# Side-chain replacements in a minibinder against homogentisate 1,2-dioxygenase

The target was homogentisate 1,2-dioxygenase from Pseudomonadota.

Target sequence: MRRFVLGLALVLVGAGAQAEPAREAEPARQAQASPPPTGAPAAPVPAACTDFAWPLMREETWFAAPGLARVASGDTLRPEMPGAVLTLKPEAEVAFPVAPSRVPPPGSYGGVLRFPAPIRPGIHQVTLSDEAWIDVSQDGQTTRPPVDHTVNRDCPTLRKSLRYQFGTAPVIIEISGAKRDTIKIAVAPVE

Starting minibinder: QLSKEEKSEAYREYLAAFIEKRRENGGRSSDAEEREFVETLIKQFGFRPEAAEAHLRAVLAAN

This is the structural model for those sequences.
Amino acid sequence: MRRFVLGLALVLVGAGAQAEPAREAEPARQAQASPPPTGAPAAPVPAACTDFAWPLMREETWFAAPGLARVASGDTLRPEMPGAVLTLKPEAEVAFPVAPSRVPPPGSYGGVLRFPAPIRPGIHQVTLSDEAWIDVSQDGQTTRPPVDHTVNRDCPTLRKSLRYQFGTAPVIIEISGAKRDTIKIAVAPVE
Amino acid sequence: QLSKEEKSEAYREYLAAFIEKRRENGGRSSDAEEREFVETLIKQFGFRPEAAEAHLRAVLAAN
């Protein structure tokens, strides 16, 4: 008898007041450790933040969240919480798994964020709160170009978003050339 | 020359233009265009040579 299957079914029945384990159908749910409070007003999007090539409302919501997770360089982003504050190091102290595609400037900050293997191939967007160089690798040996990008120098909360084709291998995301020792970053499938 | 931030933006525009030109040409680029792409990444945008070659290979593999 499969304990896991019956246990999960009983959990659904026993937690039937929770109606649905809506992991796939509710895209904003993964940004938060628990469901957001019903009725909490969303912070207004600054007028300067409407000039991006694609919608970044999820990323704005995640970056504004009071409980945004803080992660260290080398950590793996949890898919259910796709945004984080990444702690960066002086560029010379970063153990980059793959050489950045450009030499990091002296005096800049960098770091590494890992993303779990996607279940299926697809376009993902990597979004930053501040200016930095982004490199992505899935083979642990080479970096790849983005397939699209958008930048907004006037938005106070988001700086840029780059789209990459991800395969089903774990993803290495490398940040270099940052001016400060933290940066907000989000990794999510395109909407 | 361009500032570091302007070079980063110019690189992304250059990359997008190269990809679009290939799309308009049935997914093809000449050997000369590909060599120019790699040289441009290295000389104008500060890429390491092996990274520039890897980025070209990734663009060529995409449809």

All structures and binding effects described here are computed predictions, not experimental measurements.

## Helix 1 and the target's proline pair

The first variant was L15→V. In the starting design, which served as the initial baseline, L15 of binder helix 1 rested against the target's P145 and P146. My read on the prediction: probably a large loss in affinity. The variant could not be placed on the target with confidence. Valine is shorter than leucine and less comfortable in a helix, so it may have failed to reach the proline rings or unsettled the helix.

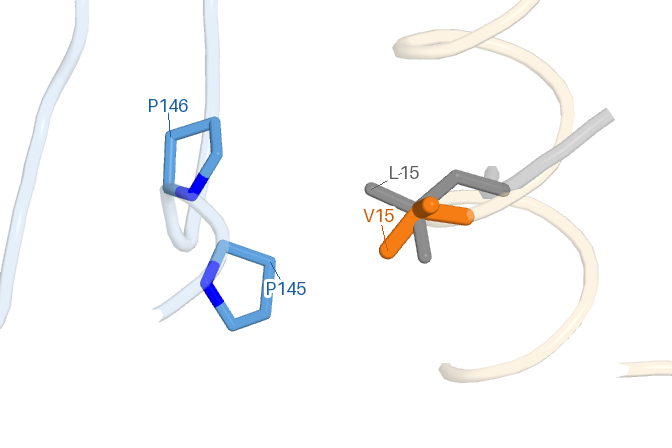
L15→V beside target P145 and P146, with the old side chain in gray, the new one in orange and target residues in blue. Only one of the repeated predictions is pictured each time, with dashes for its possible hydrogen bonds; the text goes by what most predictions agree on, which may be fewer bonds.

One helical turn along came I19→R, where the isoleucine had no consistent contact with the target. Built from the starting design, this variant was predicted to be the stronger binder. R19 formed a hydrogen bond to the backbone of target P146. Proline's backbone carbonyl can accept such a bond, and arginine's length probably brought a donor within range. The variant became the baseline.

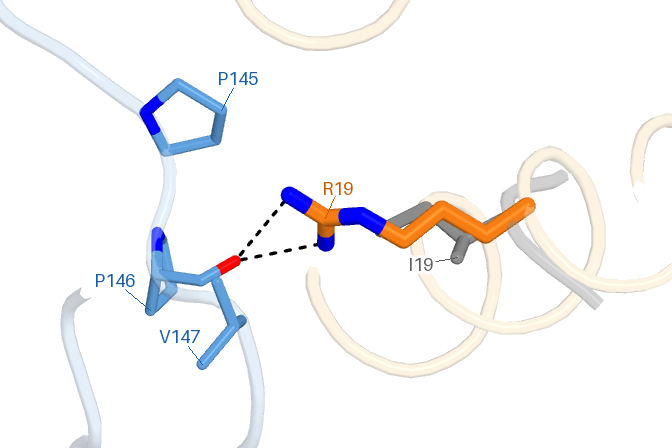
I19→R with target P145, P146 and V147.

The next variant was S8→Y/R57→S. Binder S8 had hydrogen-bonded to target R102 and lain against W133, while R57, in helix 3, only grazed target T142. Predicted affinity was diminished relative to the baseline. Y8 kept the bond to R102 and touched target E131, A132 and W133, and S57 made no lasting contact. Binder K4 traded target P105 for a hydrogen bond to the G177 backbone, and binder E5 lost a salt bridge to target R153. The bulky tyrosine may have shifted helix 1, but neither replacement could be blamed alone.

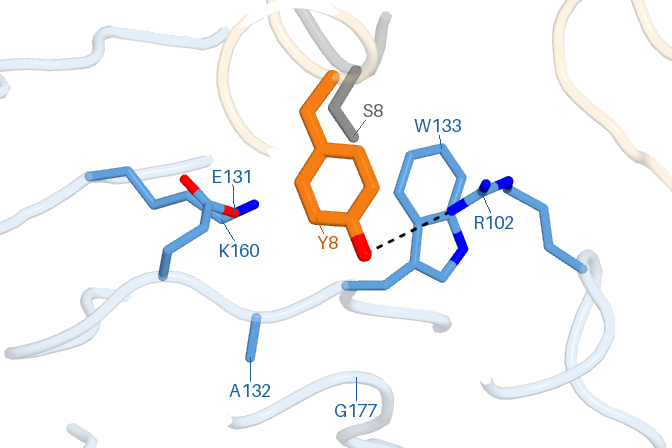
S8→Y with target R102, E131, A132, W133, K160 and G177.

## Helix 3 and the loop around target T143

H55→N altered a well-connected residue of binder helix 3. The histidine had hydrogen-bonded to both the backbone and the side chain of target T143, and nestled against T143, R144 and P145. The variant was predicted to bind far more loosely than the baseline, and no reliable binding mode emerged. Asparagine can mimic some of histidine's hydrogen bonding, but it is smaller and has no ring.

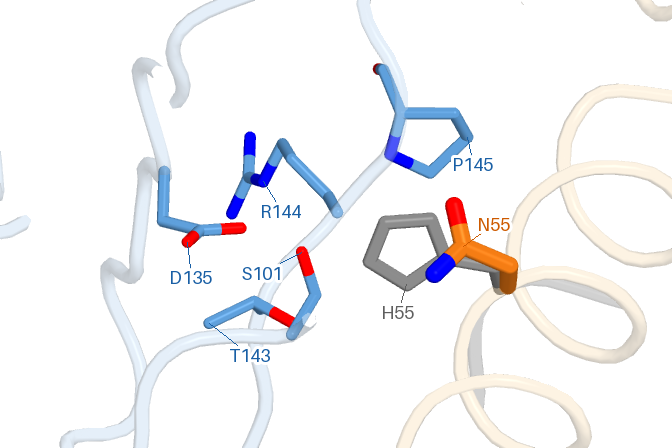
H55→N laid onto the earlier design's pose, with target S101, D135, T143, R144 and P145.

H55→Q put a longer amide in place of the same histidine and its contacts with target T143 to P145. Had it gone ahead, the baseline was expected to remain by far the better binder. Again the complex was too uncertain to interpret. Since neither amide length served, the site probably depended on the imidazole ring, which offers precisely directed hydrogen bonds and a flat packing surface together.

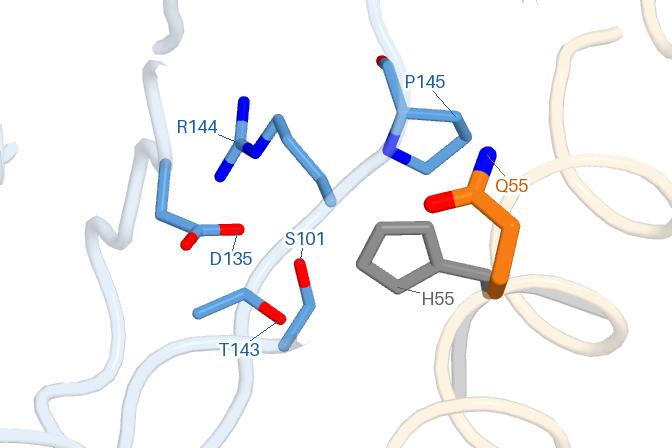
H55→Q laid onto the earlier design's pose, with target S101, D135, T143, R144 and P145.

## The charged end of helix 1

In K4→S/E9→D, both binder side chains were shortened. K4 had leaned on target P105, and E9, in this baseline, only brushed target H149, V151 and R153. I read the modelled result as a probable gain in affinity. S4 hydrogen-bonded to target R102 and D9 formed a salt bridge with target R153, although binder S8 gave up its own bond to R102. Removing a positive charge near R102 and engaging R153 were both plausible benefits, and their shares could not be separated. Both replacements joined R19 in the baseline.

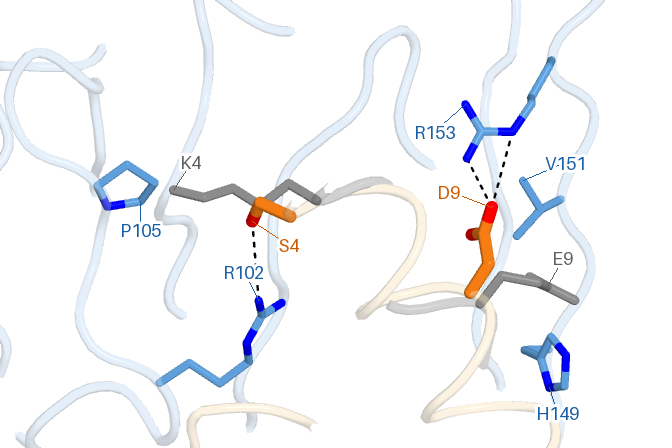
K4→S/E9→D with target R102, P105, H149, V151 and R153.

E13→G removed a binder side chain that had hydrogen-bonded to target H149. Toward the target, this variant was predicted to be neither stronger nor weaker than the baseline. G13 scarcely reached H149, while the backbone of binder S4 gained a bond to target R102 and binder E5 packed against target R153. The lost hydrogen bond may have been worth little, as is common where water competes, or the new contacts may have offset it. E13 was kept.

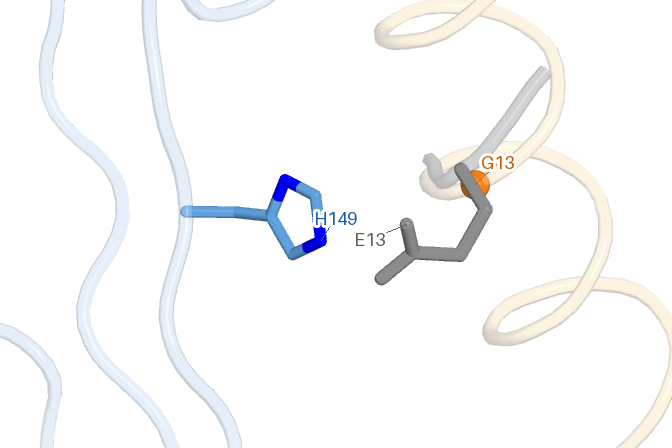
E13→G with target H149.

E5→K reversed the charge of a binder residue that had touched target E131 and formed salt bridges with R153 and R159. Computed affinity fell sharply from the baseline, and the variant found no convincing position on the target. The likely cause was electrostatic, since a lysine here would face the arginines that the glutamate had attracted.

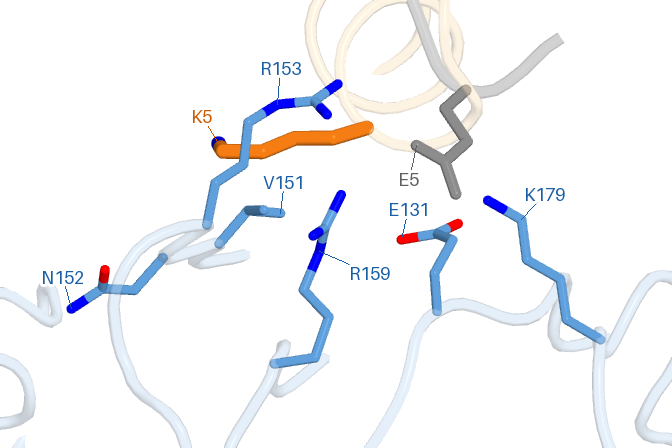
E5→K laid onto the earlier design's pose, with target E131, V151, N152, R153, R159 and K179.

## Around target R102 and W133

F47→L changed the binder loop preceding helix 3, where the phenylalanine had packed against target S101, R102 and W133. This variant was modelled as likely a looser binder than the baseline. L47 touched the same residues, but the backbone of binder F45 lost a hydrogen bond to target R102, and binder H55 lost its packing against target T143. A flat ring probably fitted this surface better than a branched aliphatic group, even with the partners unchanged.

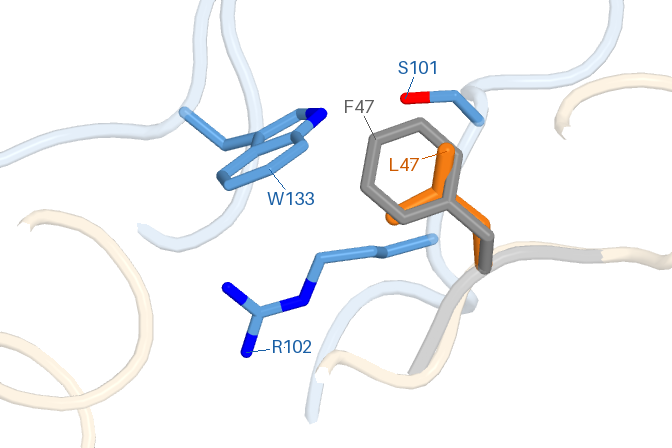
F47→L with target S101, R102 and W133, the old binder laid onto the new pose.

Back on helix 1, E5→W exchanged the glutamate that bridged target R153 and R159 for a large, neutral ring. If it had been adopted, the baseline was predicted to be the better binder. W5 lay against target E131 and G177, and binder R12 picked up target V151, but the salt bridges from position 5 were gone. Together with the lysine result, this suggested that the basic patch favored an acid, with a neutral residue costing less than a positive one.

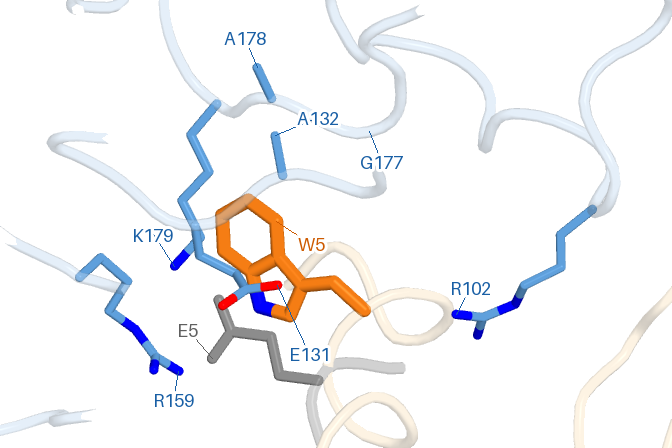
E5→W with target R102, E131, A132, R159, G177, A178 and K179.

F45→Q, in binder helix 2, replaced a residue that had hydrogen-bonded to target R102 through its backbone. My reading of the model: probably no real difference in predicted affinity. Q45 also bonded to R102, as did binder S8 once more, and binder E5 packed against target R153. The phenyl ring had made no evident contact with the target, which may explain the tolerance. The baseline kept F45.

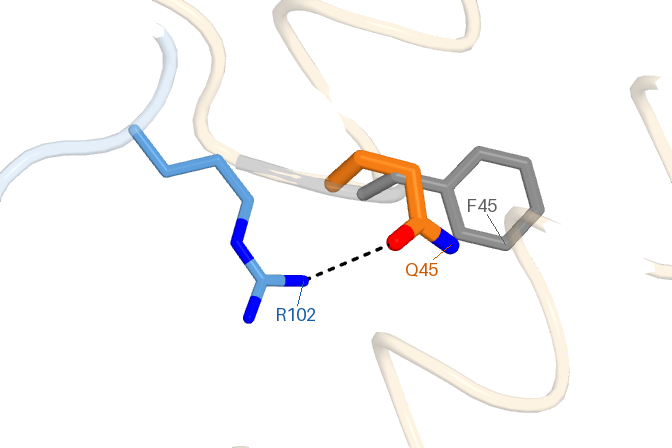
F45→Q with target R102.

The following variant was R48→Q/R57→I. R48, in the binder loop, had packed against target A99 and V103, hydrogen-bonded to the P100 backbone and made a backbone-to-backbone bond with S101. Binder R57 had no stable partner on the target. This variant was predicted to be much the weaker binder, with no trustworthy docked structure. Loss of R48's long reach along the target loop was the more obvious suspect, though an effect of I57 on helix 3 could not be excluded.

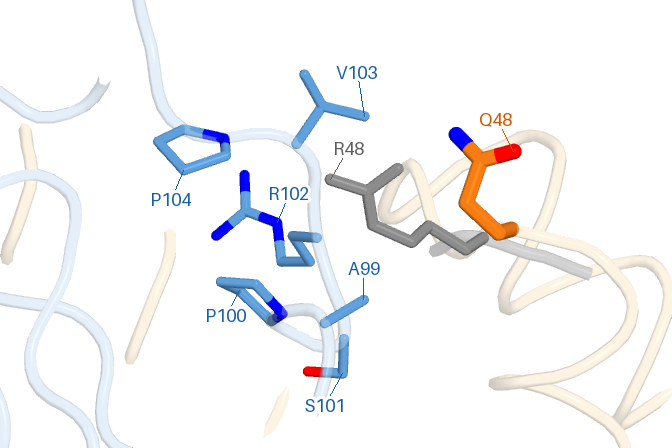
R48→Q laid onto the earlier design's pose, with target A99, P100, S101, R102, V103 and P104.

K7→Y involved a helix 1 lysine that had only skimmed target R102. Modelled affinity dropped below that of the baseline. Y7 did pack against R102, a pairing that often suits aromatic rings, so the contacts did not explain the loss.

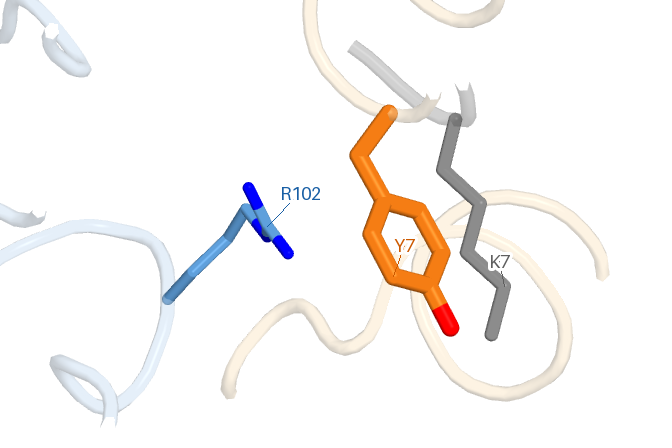
K7→Y with target R102.

## The helices against the target's loops and strands

R19→H revisited the binder arginine that hydrogen-bonded to the backbone of target P146. The variant was predicted to bind less tightly than the baseline. H19 hardly touched P146, and the bond disappeared. Like the original isoleucine, histidine was probably too short to span the gap.

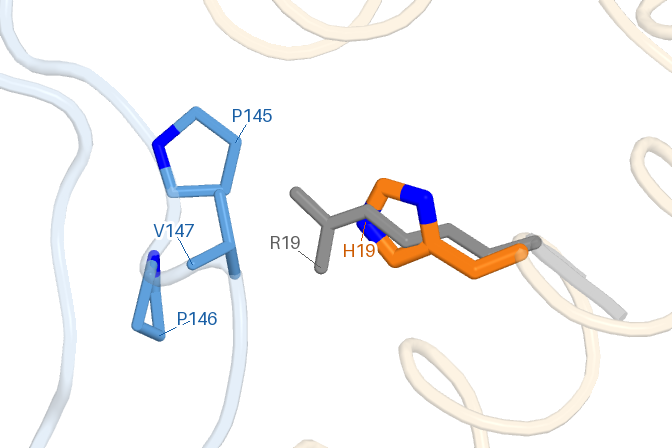
R19→H with target P145, P146 and V147.

A51→Y enlarged a helix 3 residue that had sat against target S101. Had this replacement been taken up, the baseline was expected to be the far better binder. Y51 touched target V98, A99 and S101 and bonded to the A99 backbone. Binder S8 also gained a bond to target E131, and binder R12 reached target W133. However, binder A54 left target T142, and binder H55 lost its bond to the T143 backbone. The tyrosine probably wedged helix 3 away from contacts that mattered more than the new ones.

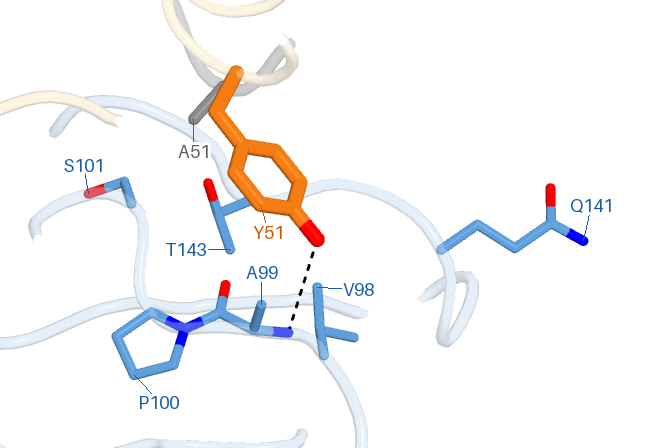
A51→Y with target V98, A99, P100, S101, Q141 and T143.

R12→L changed a helix 1 arginine that had packed against target H149 and L162, close to the positive charge of target K160. My read on this prediction: probably a gain in affinity. L12 kept that packing, binder S8 gained hydrogen bonds to target E131 and K160, and binder D9 settled against target V151. Binder E5 lost its salt bridges to target R153 and R159, and the F45 backbone lost its bond to target R102. Leucine probably supplied the nonpolar surface these strands favored without repelling K160. It was carried into the baseline.

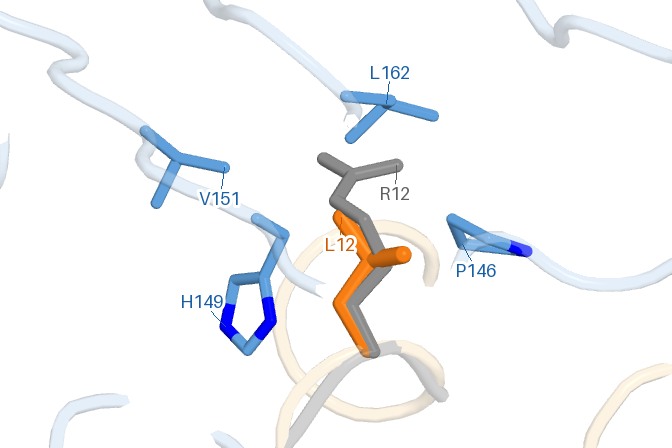
R12→L with target P146, H149, V151 and L162, the old binder laid onto the new pose.

D9→E restored the original residue at binder position 9. The aspartate had touched target V151 and bridged R153 and R159, while lying near the like charge of target E131. Built from the new baseline, the variant was predicted to bind about equally well. E9 kept V151 and the R153 bridge, and had neither the R159 bridge nor the close approach to E131. Those differences may have cancelled, leaving either acid acceptable in this background. D9 stayed.

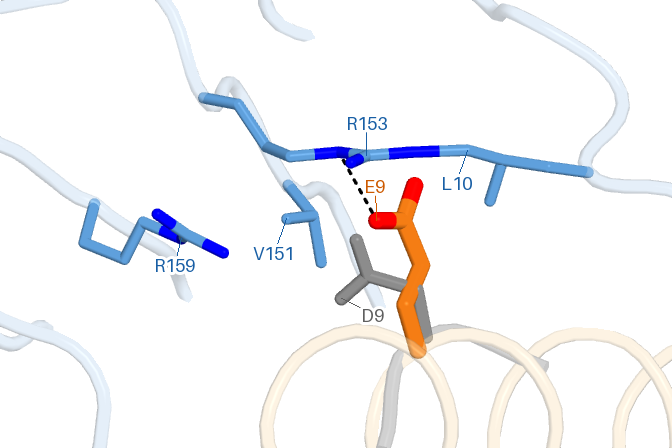
D9→E with target L10, V151, R153 and R159.

F47→H placed a more polar ring in the binder loop, where phenylalanine now rested on target S101 and W133. Predicted affinity was retained from the baseline. H47 packed against target R102 and W133. Set beside the leucine result, this suggested that a flat aromatic shape mattered more than hydrophobicity. F47 remained in place.

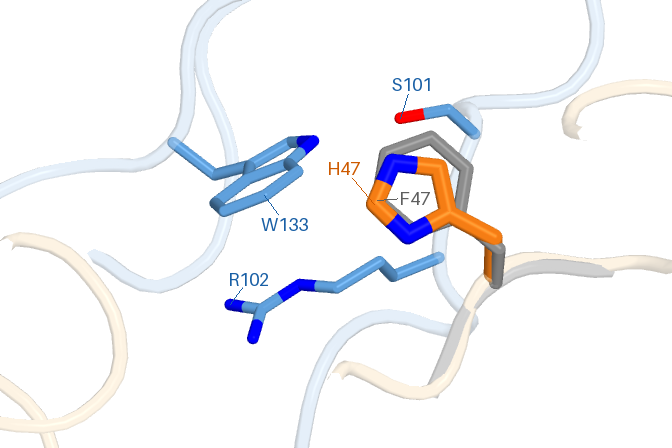
F47→H with target S101, R102 and W133.

## The interface as a whole

The best design carried K4→S/E9→D/R12→L/I19→R. It was predicted to bind far better than the starting design, and its interface was modelled with confidence.

Final minibinder: QLSSEEKSDAYLEYLAAFREKRRENGGRSSDAEEREFVETLIKQFGFRPEAAEAHLRAVLAAN

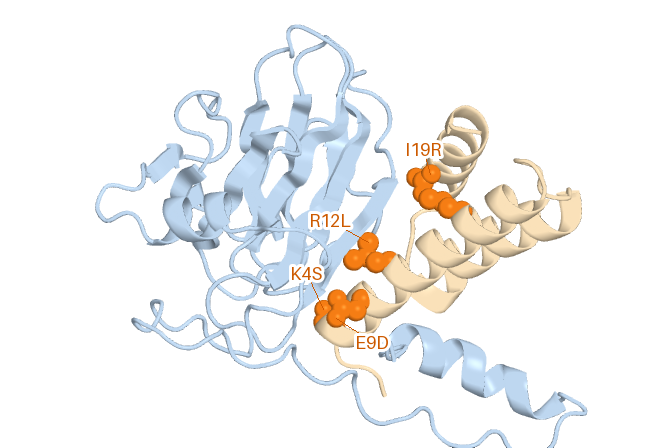
The final complex, with the target in pale blue, the binder in pale orange and the side chains that differ from the start as orange spheres.

Along binder helix 1, the predictions favored leucine at position 15 against the target's P145 and P146, a long arginine at 19 to reach the P146 backbone, and an uncharged leucine at 12 against H149 and L162. They favored acids at binder positions 5 and 9, facing the target's basic patch of R153, R159 and K179. Serine at 4 and 8 and arginine at 48 were also preferred, although each was tested only in a paired replacement.

In the binder loop and helix 3, the predictions favored an aromatic ring at 47 beside target W133, a small residue at 51 against target S101, and histidine at 55 along target T143 to P145. Binder positions 13 and 45 appeared tolerant. The changes to avoid were positive charge at binder positions 5 and 12, shorter side chains at 15 and 19, amides at 55, and bulky rings at 5, 7, 51 and possibly 8, even where those rings added contacts.